# An antibody Fv against a phage helix-turn-helix protein

The binder covered a surface made mostly of loops, with exposed tyrosines, several aspartates, a short strand and one side of a helix. This surface belongs to a helix-turn-helix DNA binding domain protein from unclassified Caudoviricetes. Every structure and effect described here was computed by prediction rather than measured.

Target sequence: MNDEVRVPVAPYCDYCNREAFYRVKLTSDCDSWANLCGLHYRTIKNAQWRPFKRIIVLNEDGTDKIRMDPDYDL

Starting Fv: VH: QVQLQQPGAELVKPGASVKLSCKASGYTYTNYLMNWVKQRPGQGLEWIGNVFPAAGETNYNEKFKNKATLTVDTSSSTAYMQLSSLTSDDSAFYYCVRYEPPFRWYWGQGTLVTVSA VL: EIVMTQAAPSVPVTPGESVSISCRSSKSLSRYKDDIKLNWFLQRPGQSPQLLIYRASNRYSGVPDRFSGSGSETAFTLRTSRVEAEDVGVYYCMQNFQSPRTFGSGTKLELK

Predicted complex (target, then binder):
């Protein structure tokens, strides 16, 4: 299963307007993939137990942009 | 499918406060945002703010920041909006609007608040 | 704040007509083409609004296929073919792109 998704621009978190770092399938519905920032990924009940992908943002030259999830160590 | 229950009407006096309720039924999913929306009779829709109960977060439209206070009692699955210092401009329908990201929106039936001397 | 403009306050229709309702935003509602934060709601007389279209073009469950949505960035259209009596009401666009969430002023679909 591919654990990453590559996008040209970071989407906003569906629960706030911070940049998303994770795309999480919140329910079994095929349209239920939500974009989550690090905070909401770690505070939403059971999100870490659901299918998820890390969001990788691409630079204009196609290389991976380095981003730091400010909530990684929570 | 979740259903949202709101009282049909509230009659209140100018200067008083009212606390409107919105009770969710049908399941225990907690990863939602409860929004509140004002609609004067025959008029459009204004977003007041929302609460995210799972994180204890609130966001207010600046227009309503000194008028409305949003809370949730998660043990009873009930969201609340308190409106303070009521005037005739506050007479309206008030809807609770549950957003379950990324696309599900559920509306209560609204509470008609009438501010009358 | 993002201003949502529905230029037509009402559209009189004859049953069976096809109609389009326009909505414009003062700012793009997407950061890339597949993530458009534009919803359409219908408020029938005496009822609360109900979701018709999400992400500009996706019909919500149970919405008849005569409804369709299109548009991108700042310009959006809701179309309904073969208007029926149950389609009467006020149509609102709403952006869920940034706080505060904002609605268009509404377009009333009414029978001639």
């Amino acid at each position: 299963m591919n654990d990453e998704v590559r996008v040209p621009v970071a989407p906003y978190c569906d629960y706030c307007n911070r940049e998303a770092f994770y795309r999480v399938k919140l329910t079994s519905d095929c349209d239920s993939w939500a974009n989550l920032c690090g905070l909401h990924y770690r505070t939403i009940k059971n999100a870490q137990w659901r299918p998820f992908k890390r969001i990788i943002v691409l630079n204009e030259d196609g290389t991976d942009k380095i981003r730091m999830d400010p909530d990684y160590d929570l | 499918q979740v259903q949202l229950q709101q009282p049909g009407a509230e009659l209140v006096k100018p200067g008083a406060s009212v606390k409107l309720s919105c009770k969710a039924s049908g399941y225990t999913y907690t990863n939602y945002l409860m929004n509140w929306v004002k609609q004067r009779p025959g008029q459009g829709l204004e977003w007041i703010g929302n609460v995210f109960p799972a994180a204890g977060e609130t966001n207010y439209n600046e227009k309503f920041k000194n008028k409305a206070t949003l809370t949730v009692d998660t043990s009873s699955s009930t969201a609340y909006m308190q409106l303070s210092s009521l005037t005739s401009d506050d007479s309206a329908f008030y809807y609770c609007v549950r957003y379950e990201p990324p696309f599900r929106w559920y509306w209560g039936q609204g509470t008609l608040v009438t501010v009358s001397a | 704040e993002i201003v949502m403009t529905q230029a037509a306050p009402s559209v009189p229709v004859t049953p069976g007509e096809s109609v389009s309702i326009s909505c414009r935003s003062s700012k793009s509602l997407s950061r890339y083409k597949d993530d458009i934060k534009l919803n359409w709601f219908l408020q029938r007389p005496g009822q609360s609004p109900q979701l018709l279209i999400y992400r500009a073009s996706n019909r919500y469950s149970g919405v008849p296929d005569r409804f369709s949505g299109s548009g991108s960035e700042t310009a959006f259209t809701l179309r309904t073919s073969r208007v029926e009596a149950e389609d009467v009401g006020v149509y609102y666009c709403m952006q869920n792109f940034q706080s505060p969430r904002t609605f268009g002023s509404g377009t009333k679909l009414e029978l001639k």

H: and L: mark the binder's heavy and light chains, each numbered sequentially, and residues without a prefix are the target's. Each step was made on the parent sequence, the best design up to that point, and compared with it.

## The Tyr15 patch and its neighbours

Step 1 was H:F52R/H:P101L. H:Phe52 in CDR-H2 had rested against Tyr15, His40 and Ile44, and H:Pro101 in CDR-H3 against Asp14 and Tyr15. The modelled interface deteriorated sharply, leaving no reliable pose. A charge on this largely nonpolar patch, or the loss of proline's rigidity, may have been responsible.

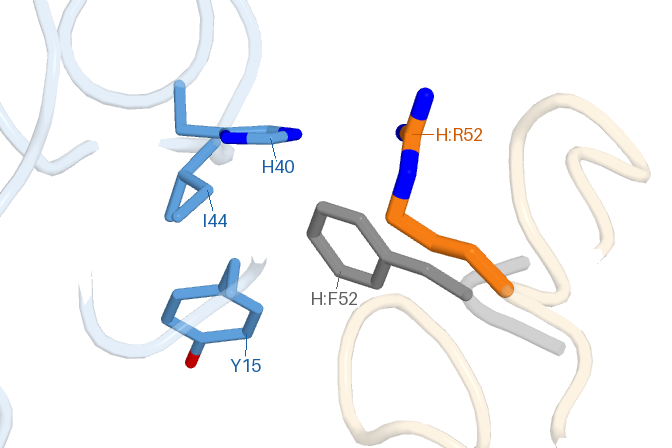
H:F52R laid onto the parent's pose, with the old side chain gray, the new one orange and target Tyr15, His40 and Ile44 blue. Only one of the repeated predictions is pictured each time, with dashes for its possible hydrogen bonds; some don't hold up in repeat predictions, and the text doesn't count them.

Step 2, H:F52P/L:K37T, replaced the same phenylalanine and a CDR-L1 lysine that formed a salt bridge with Asp14. The modelled interface deteriorated, and the binder could not be placed with confidence. Proline cannot cover as much surface as an aromatic ring, and threonine has no charge, so either loss could have mattered.

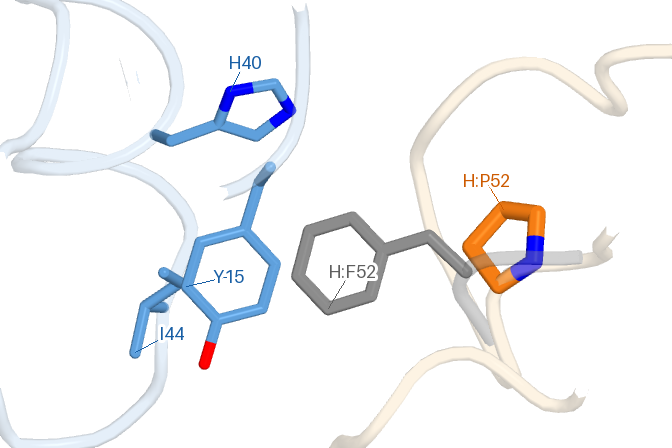
H:F52P laid onto the parent's pose, beside Tyr15, His40 and Ile44.

In step 3, H:L33F/H:P101Y put aromatic rings in place of H:Leu33 in CDR-H1 and H:Pro101, both of which touched Tyr15. A large deterioration of the modelled interface followed. No dependable pose emerged, though crowding around Tyr15 was a plausible cause.

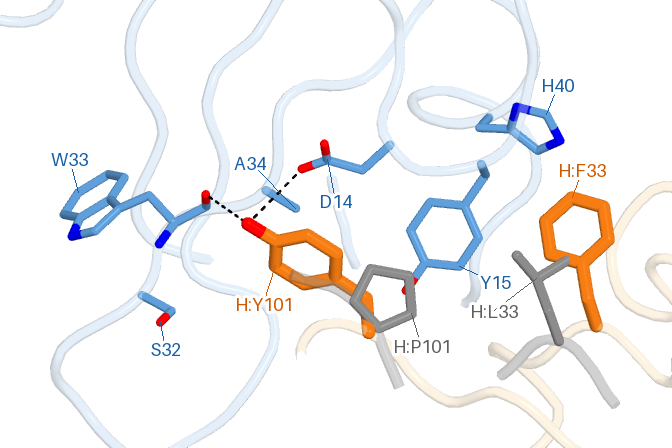
H:L33F/H:P101Y with Asp14, Tyr15, Trp33 and His40 among the surrounding target residues.

## CDR-H3 and the rim around Asn17

Step 4, H:A54P/L:R101L, changed a CDR-H2 alanine with no lasting target contact and a CDR-L3 arginine that only grazed Asn17. The modelled interface improved, and both replacements entered the parent sequence. Neither new residue held a steady contact, so the contacts did not explain the gain.

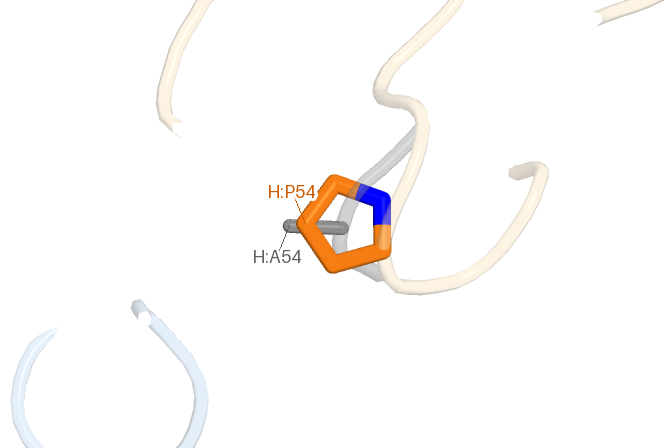
H:A54P, with no target residue near enough to be drawn.

Step 5 combined H:P102S/L:Y32N. The CDR-H3 proline had lain against Ser32, Trp33 and Ala34, and the CDR-L1 tyrosine against Vall7 and Pro8. The modelled interface deteriorated greatly, and the pose became uncertain. Small polar side chains probably made poor substitutes for rings packed against the target.

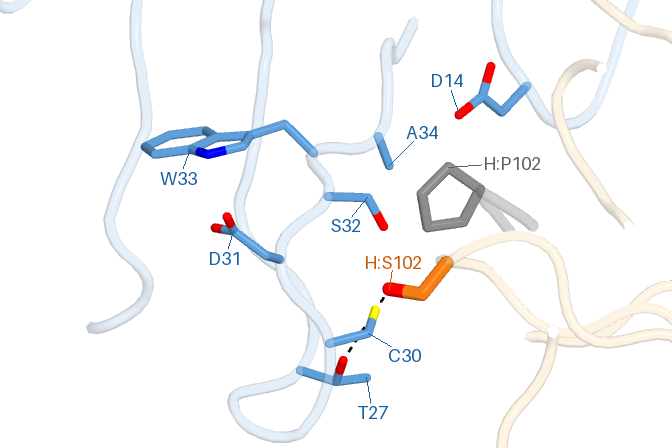
H:P102S near Ser32, Trp33, Ala34 and neighbouring target residues.

Step 6, H:F103Y/L:S99L, altered a CDR-H3 phenylalanine lying on Asp31 and a CDR-L3 serine that brushed Asn17. The modelled interface improved, and the pair was carried forward. H:Tyr103 stayed on Asp31 and added a hydrogen bond to Asp29, while H:Tyr103's companion, L:Leu99, only skimmed Asn17. The hydroxyl may have suited this acidic loop, but its effect was not isolated.

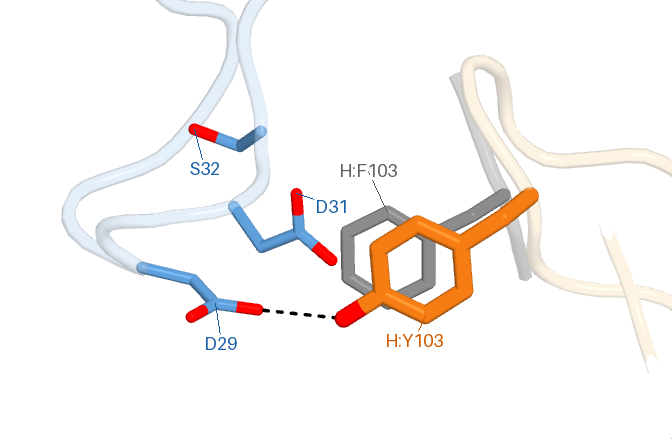
H:F103Y beside Asp29, Asp31 and Ser32.

## CDR-H1 and the target's loops

Step 7 was H:N31D/L:F97Y. H:Asn31 had touched Ile44 and hydrogen-bonded through its backbone to Tyr15, while L:Phe97 in CDR-L3 lay against Tyr12. The modelled interface deteriorated. Both new residues kept those contacts, but H:Tyr29 left Thr27, H:Tyr103 left Asp31, and L:Arg31 lost a salt bridge with Glu19, suggesting an indirect cost.

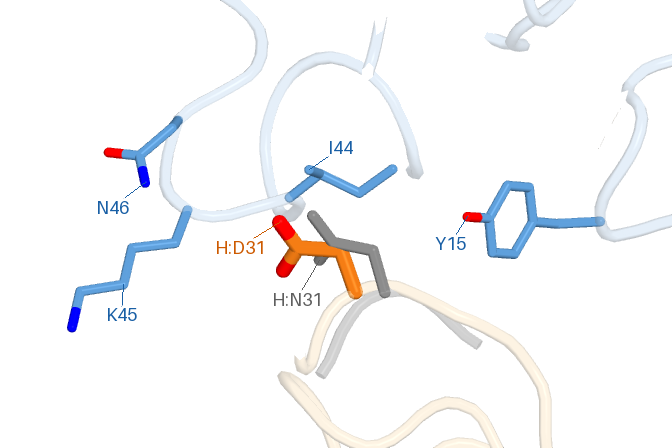
H:N31D with Tyr15, Ile44, Lys45 and Asn46.

In step 8, H:Y29E/H:N31V replaced that asparagine and the nearby tyrosine resting on Thr27. The result was a deterioration of the modelled interface. H:Val31 preserved the asparagine's contacts, and H:Glu29 stayed on Thr27 while adding hydrogen bonds to Ser28 and Arg50. However, its charge sat close to Asp29, and the links from H:Glu57 to His40 and L:Arg55 to Asp31 disappeared. Repulsion and these losses may have outweighed the new bonds.

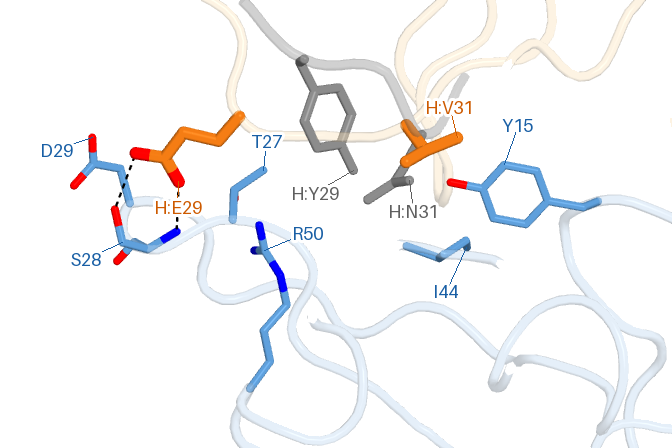
H:Y29E/H:N31V near Tyr15, Thr27, Ser28, Asp29, Ile44 and Arg50, with the parent laid onto the new pose.

## From Val7 to the acidic loop

Step 9, H:P54Y/L:Y32R, exchanged a proline in faint contact with Thr43 and the tyrosine on Val7. The modelled interface deteriorated severely. H:Tyr54 reached Thr43 and Ile44, and L:Arg32 still touched Val7 but lay near the positive Arg23. Despite gains elsewhere, neighbouring L:Arg31 lost its Tyr12 packing and Glu19 salt bridge, so repulsion may have unsettled CDR-L1.

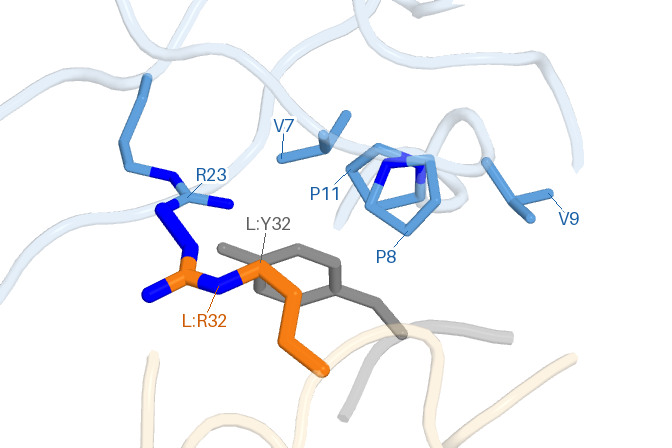
L:Y32R with Val7, Pro8, Val9, Pro11 and Arg23.

Step 10 introduced H:L33Y/H:P102Q, where leucine had met Tyr15 and proline had met Ser32 and Trp33. The modelled interface deteriorated by a wide margin, with no trustworthy pose to inspect. Both replacements were larger and more polar, which probably suited these close contacts poorly.

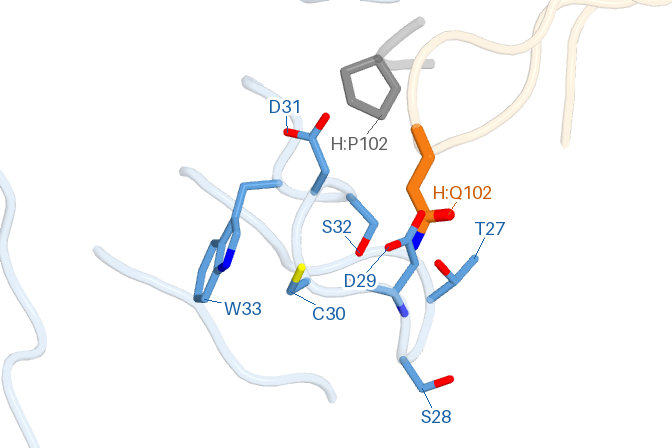
H:P102Q laid onto the parent's pose, beside the target stretch from Thr27 to Trp33.

Step 11, H:P101I/H:R104E, changed the proline on Asp14 and Tyr15 and reversed the charge of the CDR-H3 arginine paired with Asp29. The modelled interface deteriorated steeply. H:Ile101 kept the proline's contacts and added Leu26 and Ala34, but H:Glu104 held none, and H:Pro102 and H:Tyr103 slipped off Trp33 and Asp31, respectively. Extra packing apparently could not offset a lost salt bridge and a disturbed loop.

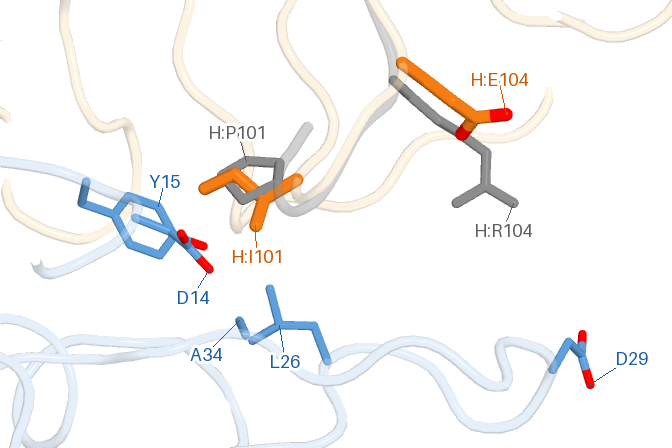
H:P101I/H:R104E with Asp14, Tyr15, Leu26, Asp29 and Ala34.

## The Lys45 edge and CDR-L1

Step 12, H:T30D/L:K33Y, involved residues in CDR-H1 and CDR-L1 that had no steady hold on the target. The modelled interface improved, making this the new parent sequence. H:Asp30 packed against Lys45 and formed a salt bridge with it, while L:Tyr33 made no lasting contact. H:Ala55 also reached Thr43, and H:Glu57 paired with Arg18. The charge pair at Lys45 was a plausible contributor, though the replacements were not tested separately.

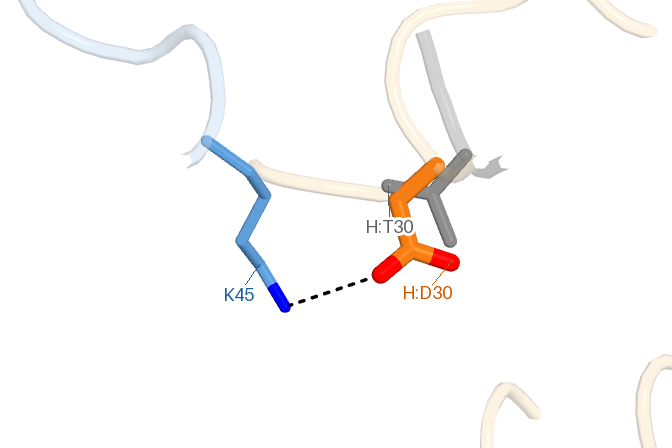
H:T30D beside Lys45.

Step 13 was H:T58I/L:Y32S. The CDR-H2 threonine had no persistent contact, whereas the tyrosine lay on Val7. The modelled interface suffered a large deterioration. Neither new residue engaged the target, and some heavy-chain packing on Thr43 and Lys45 disappeared. Serine was probably too short to stand in for the ring, although H:Ile58 could have contributed.

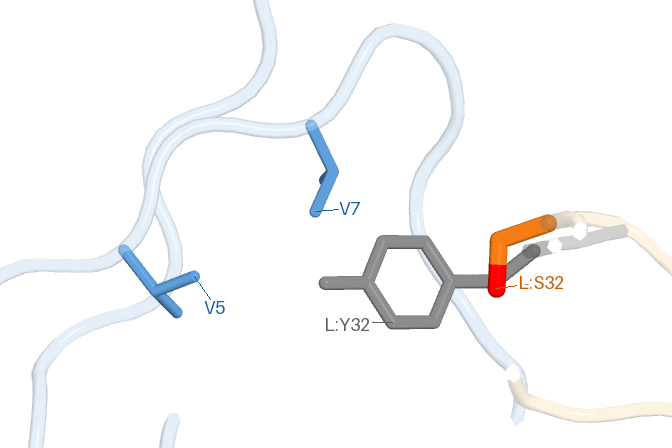
L:Y32S near Val5 and Val7.

In step 14, H:R104S/L:Y32S placed serines at the arginine paired with Asp29 and the tyrosine on Val7. Again the modelled interface deteriorated sharply. Both contacts vanished, along with some packing on Thr27, Thr43 and Lys45. The long side chains may have helped to hold the rest of the binder in position.

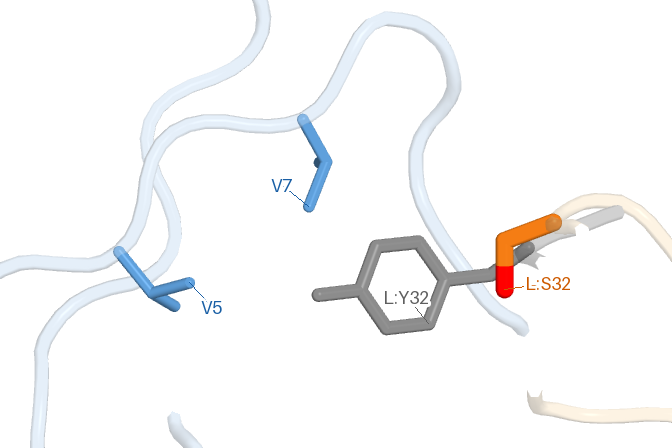
L:Y32S in the step 14 variant, with Val5 and Val7.

Step 15, H:Y103F/L:R31K, removed the hydroxyl from the ring on Asp31 and shortened a CDR-L1 arginine. That arginine had lain against Val9 and Tyr12, hydrogen-bonding to Tyr12 and the Ala10 backbone. The modelled interface deteriorated. H:Phe103 stayed on Asp31, and L:Lys31 touched Val9, Pro11 and Tyr12 without the hydrogen bonds. Contacts shifted elsewhere too, but lysine seemed unable to reproduce the bonding of arginine's guanidinium group.

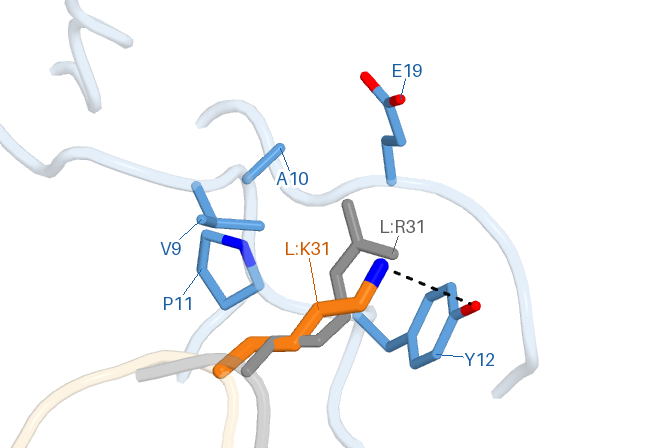
L:R31K with Val9, Ala10, Pro11, Tyr12 and Glu19.

## The CDR3 loops and the aspartates

Step 16, H:L33V/H:Y103F, trimmed the leucine on Tyr15 and the tyrosine on Asp31. The modelled interface deteriorated greatly. H:Val33 still touched Tyr15, H:Phe103 moved to Cys30 and Ser32, and H:Asn31 lost its packing on Lys45. Together with steps 3 and 10, this suggested that leucine's size suited H:33, although each variant carried a second replacement.

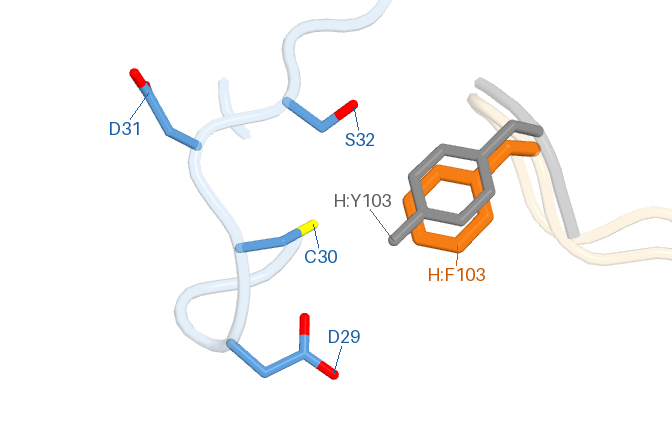
H:Y103F beside Asp29, Cys30, Asp31 and Ser32.

Step 17, H:R104S/L:L101R, removed the arginine paired with Asp29 and restored the original CDR-L3 arginine in place of a leucine without steady contacts. A severe deterioration of the modelled interface resulted. H:Ser104 did not engage the target, L:Arg101 only grazed Asp14, and some packing on Ala34, Thr43 and Lys45 was lost. As in steps 11 and 14, the missing Asp29 salt bridge was a likely cause.

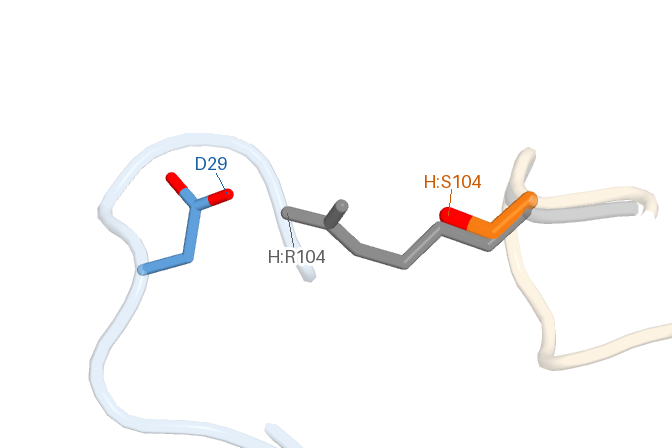
H:R104S near Asp29.

Step 18, L:I36N/L:L101R, paired that reversion with a replacement in CDR-L1, and neither old residue had touched the target consistently. The modelled interface deteriorated. L:Asn36 made no stable contact and L:Arg101 brushed Asp14, while H:Pro101 lost its packing on Asp14 and H:Asn31 its packing on Lys45. Nonpolar residues here may have supported the contacting loops, a reading consistent with step 4.

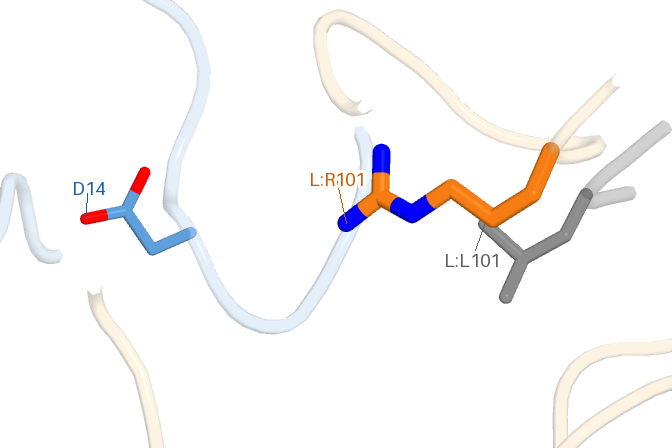
L:L101R near Asp14.

## The whole interface

The best design came from step 12 and carried H:T30D/H:A54P/H:F103Y and L:K33Y/L:S99L/L:R101L. Its modelled interface was confidently predicted and greatly improved over the start. In this model H:Pro54 touched Lys45, and L:Leu99 met Asn17 through packing and a backbone hydrogen bond. The hydrogen bond from H:Tyr103 to Asp29 did not persist.

Final Fv: VH: QVQLQQPGAELVKPGASVKLSCKASGYTYDNYLMNWVKQRPGQGLEWIGNVFPPAGETNYNEKFKNKATLTVDTSSSTAYMQLSSLTSDDSAFYYCVRYEPPYRWYWGQGTLVTVSA VL: EIVMTQAAPSVPVTPGESVSISCRSSKSLSRYYDDIKLNWFLQRPGQSPQLLIYRASNRYSGVPDRFSGSGSETAFTLRTSRVEAEDVGVYYCMQNFQLPLTFGSGTKLELK

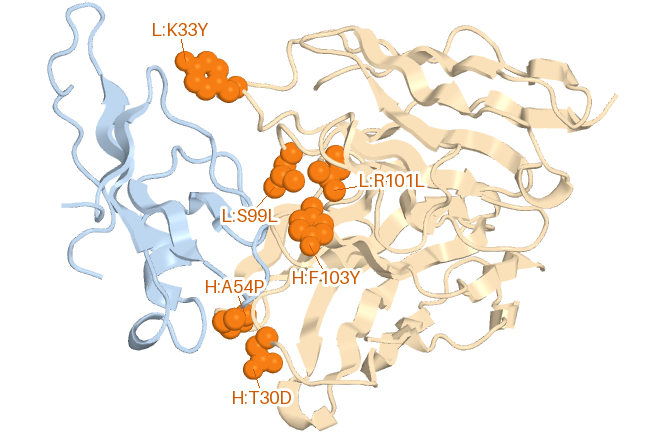
The final complex, with the target pale blue, the binder pale orange and side chains that differ from the start as orange spheres.

The predictions favored a close nonpolar fit around Tyr15, supplied by leucine at H:33, phenylalanine at H:52 and proline at H:101, with another proline at H:102 against Ser32 to Ala34. They also favored complementary charges, most consistently H:Arg104 opposite Asp29, with less evidence for L:Lys37 at Asp14 and H:Asp30 at Lys45. The preferred design had tyrosines at L:32 and H:103, a hydrogen-bonding arginine at L:31 and leucine at L:101.

Since replacements always came in pairs, these preferences remained inferences. The predictions disfavored resizing the side chains around Tyr15, replacing the CDR-H3 prolines, giving up the ring on Val7, and placing like charges near Asp29 or Arg23, even when new contacts came with the change.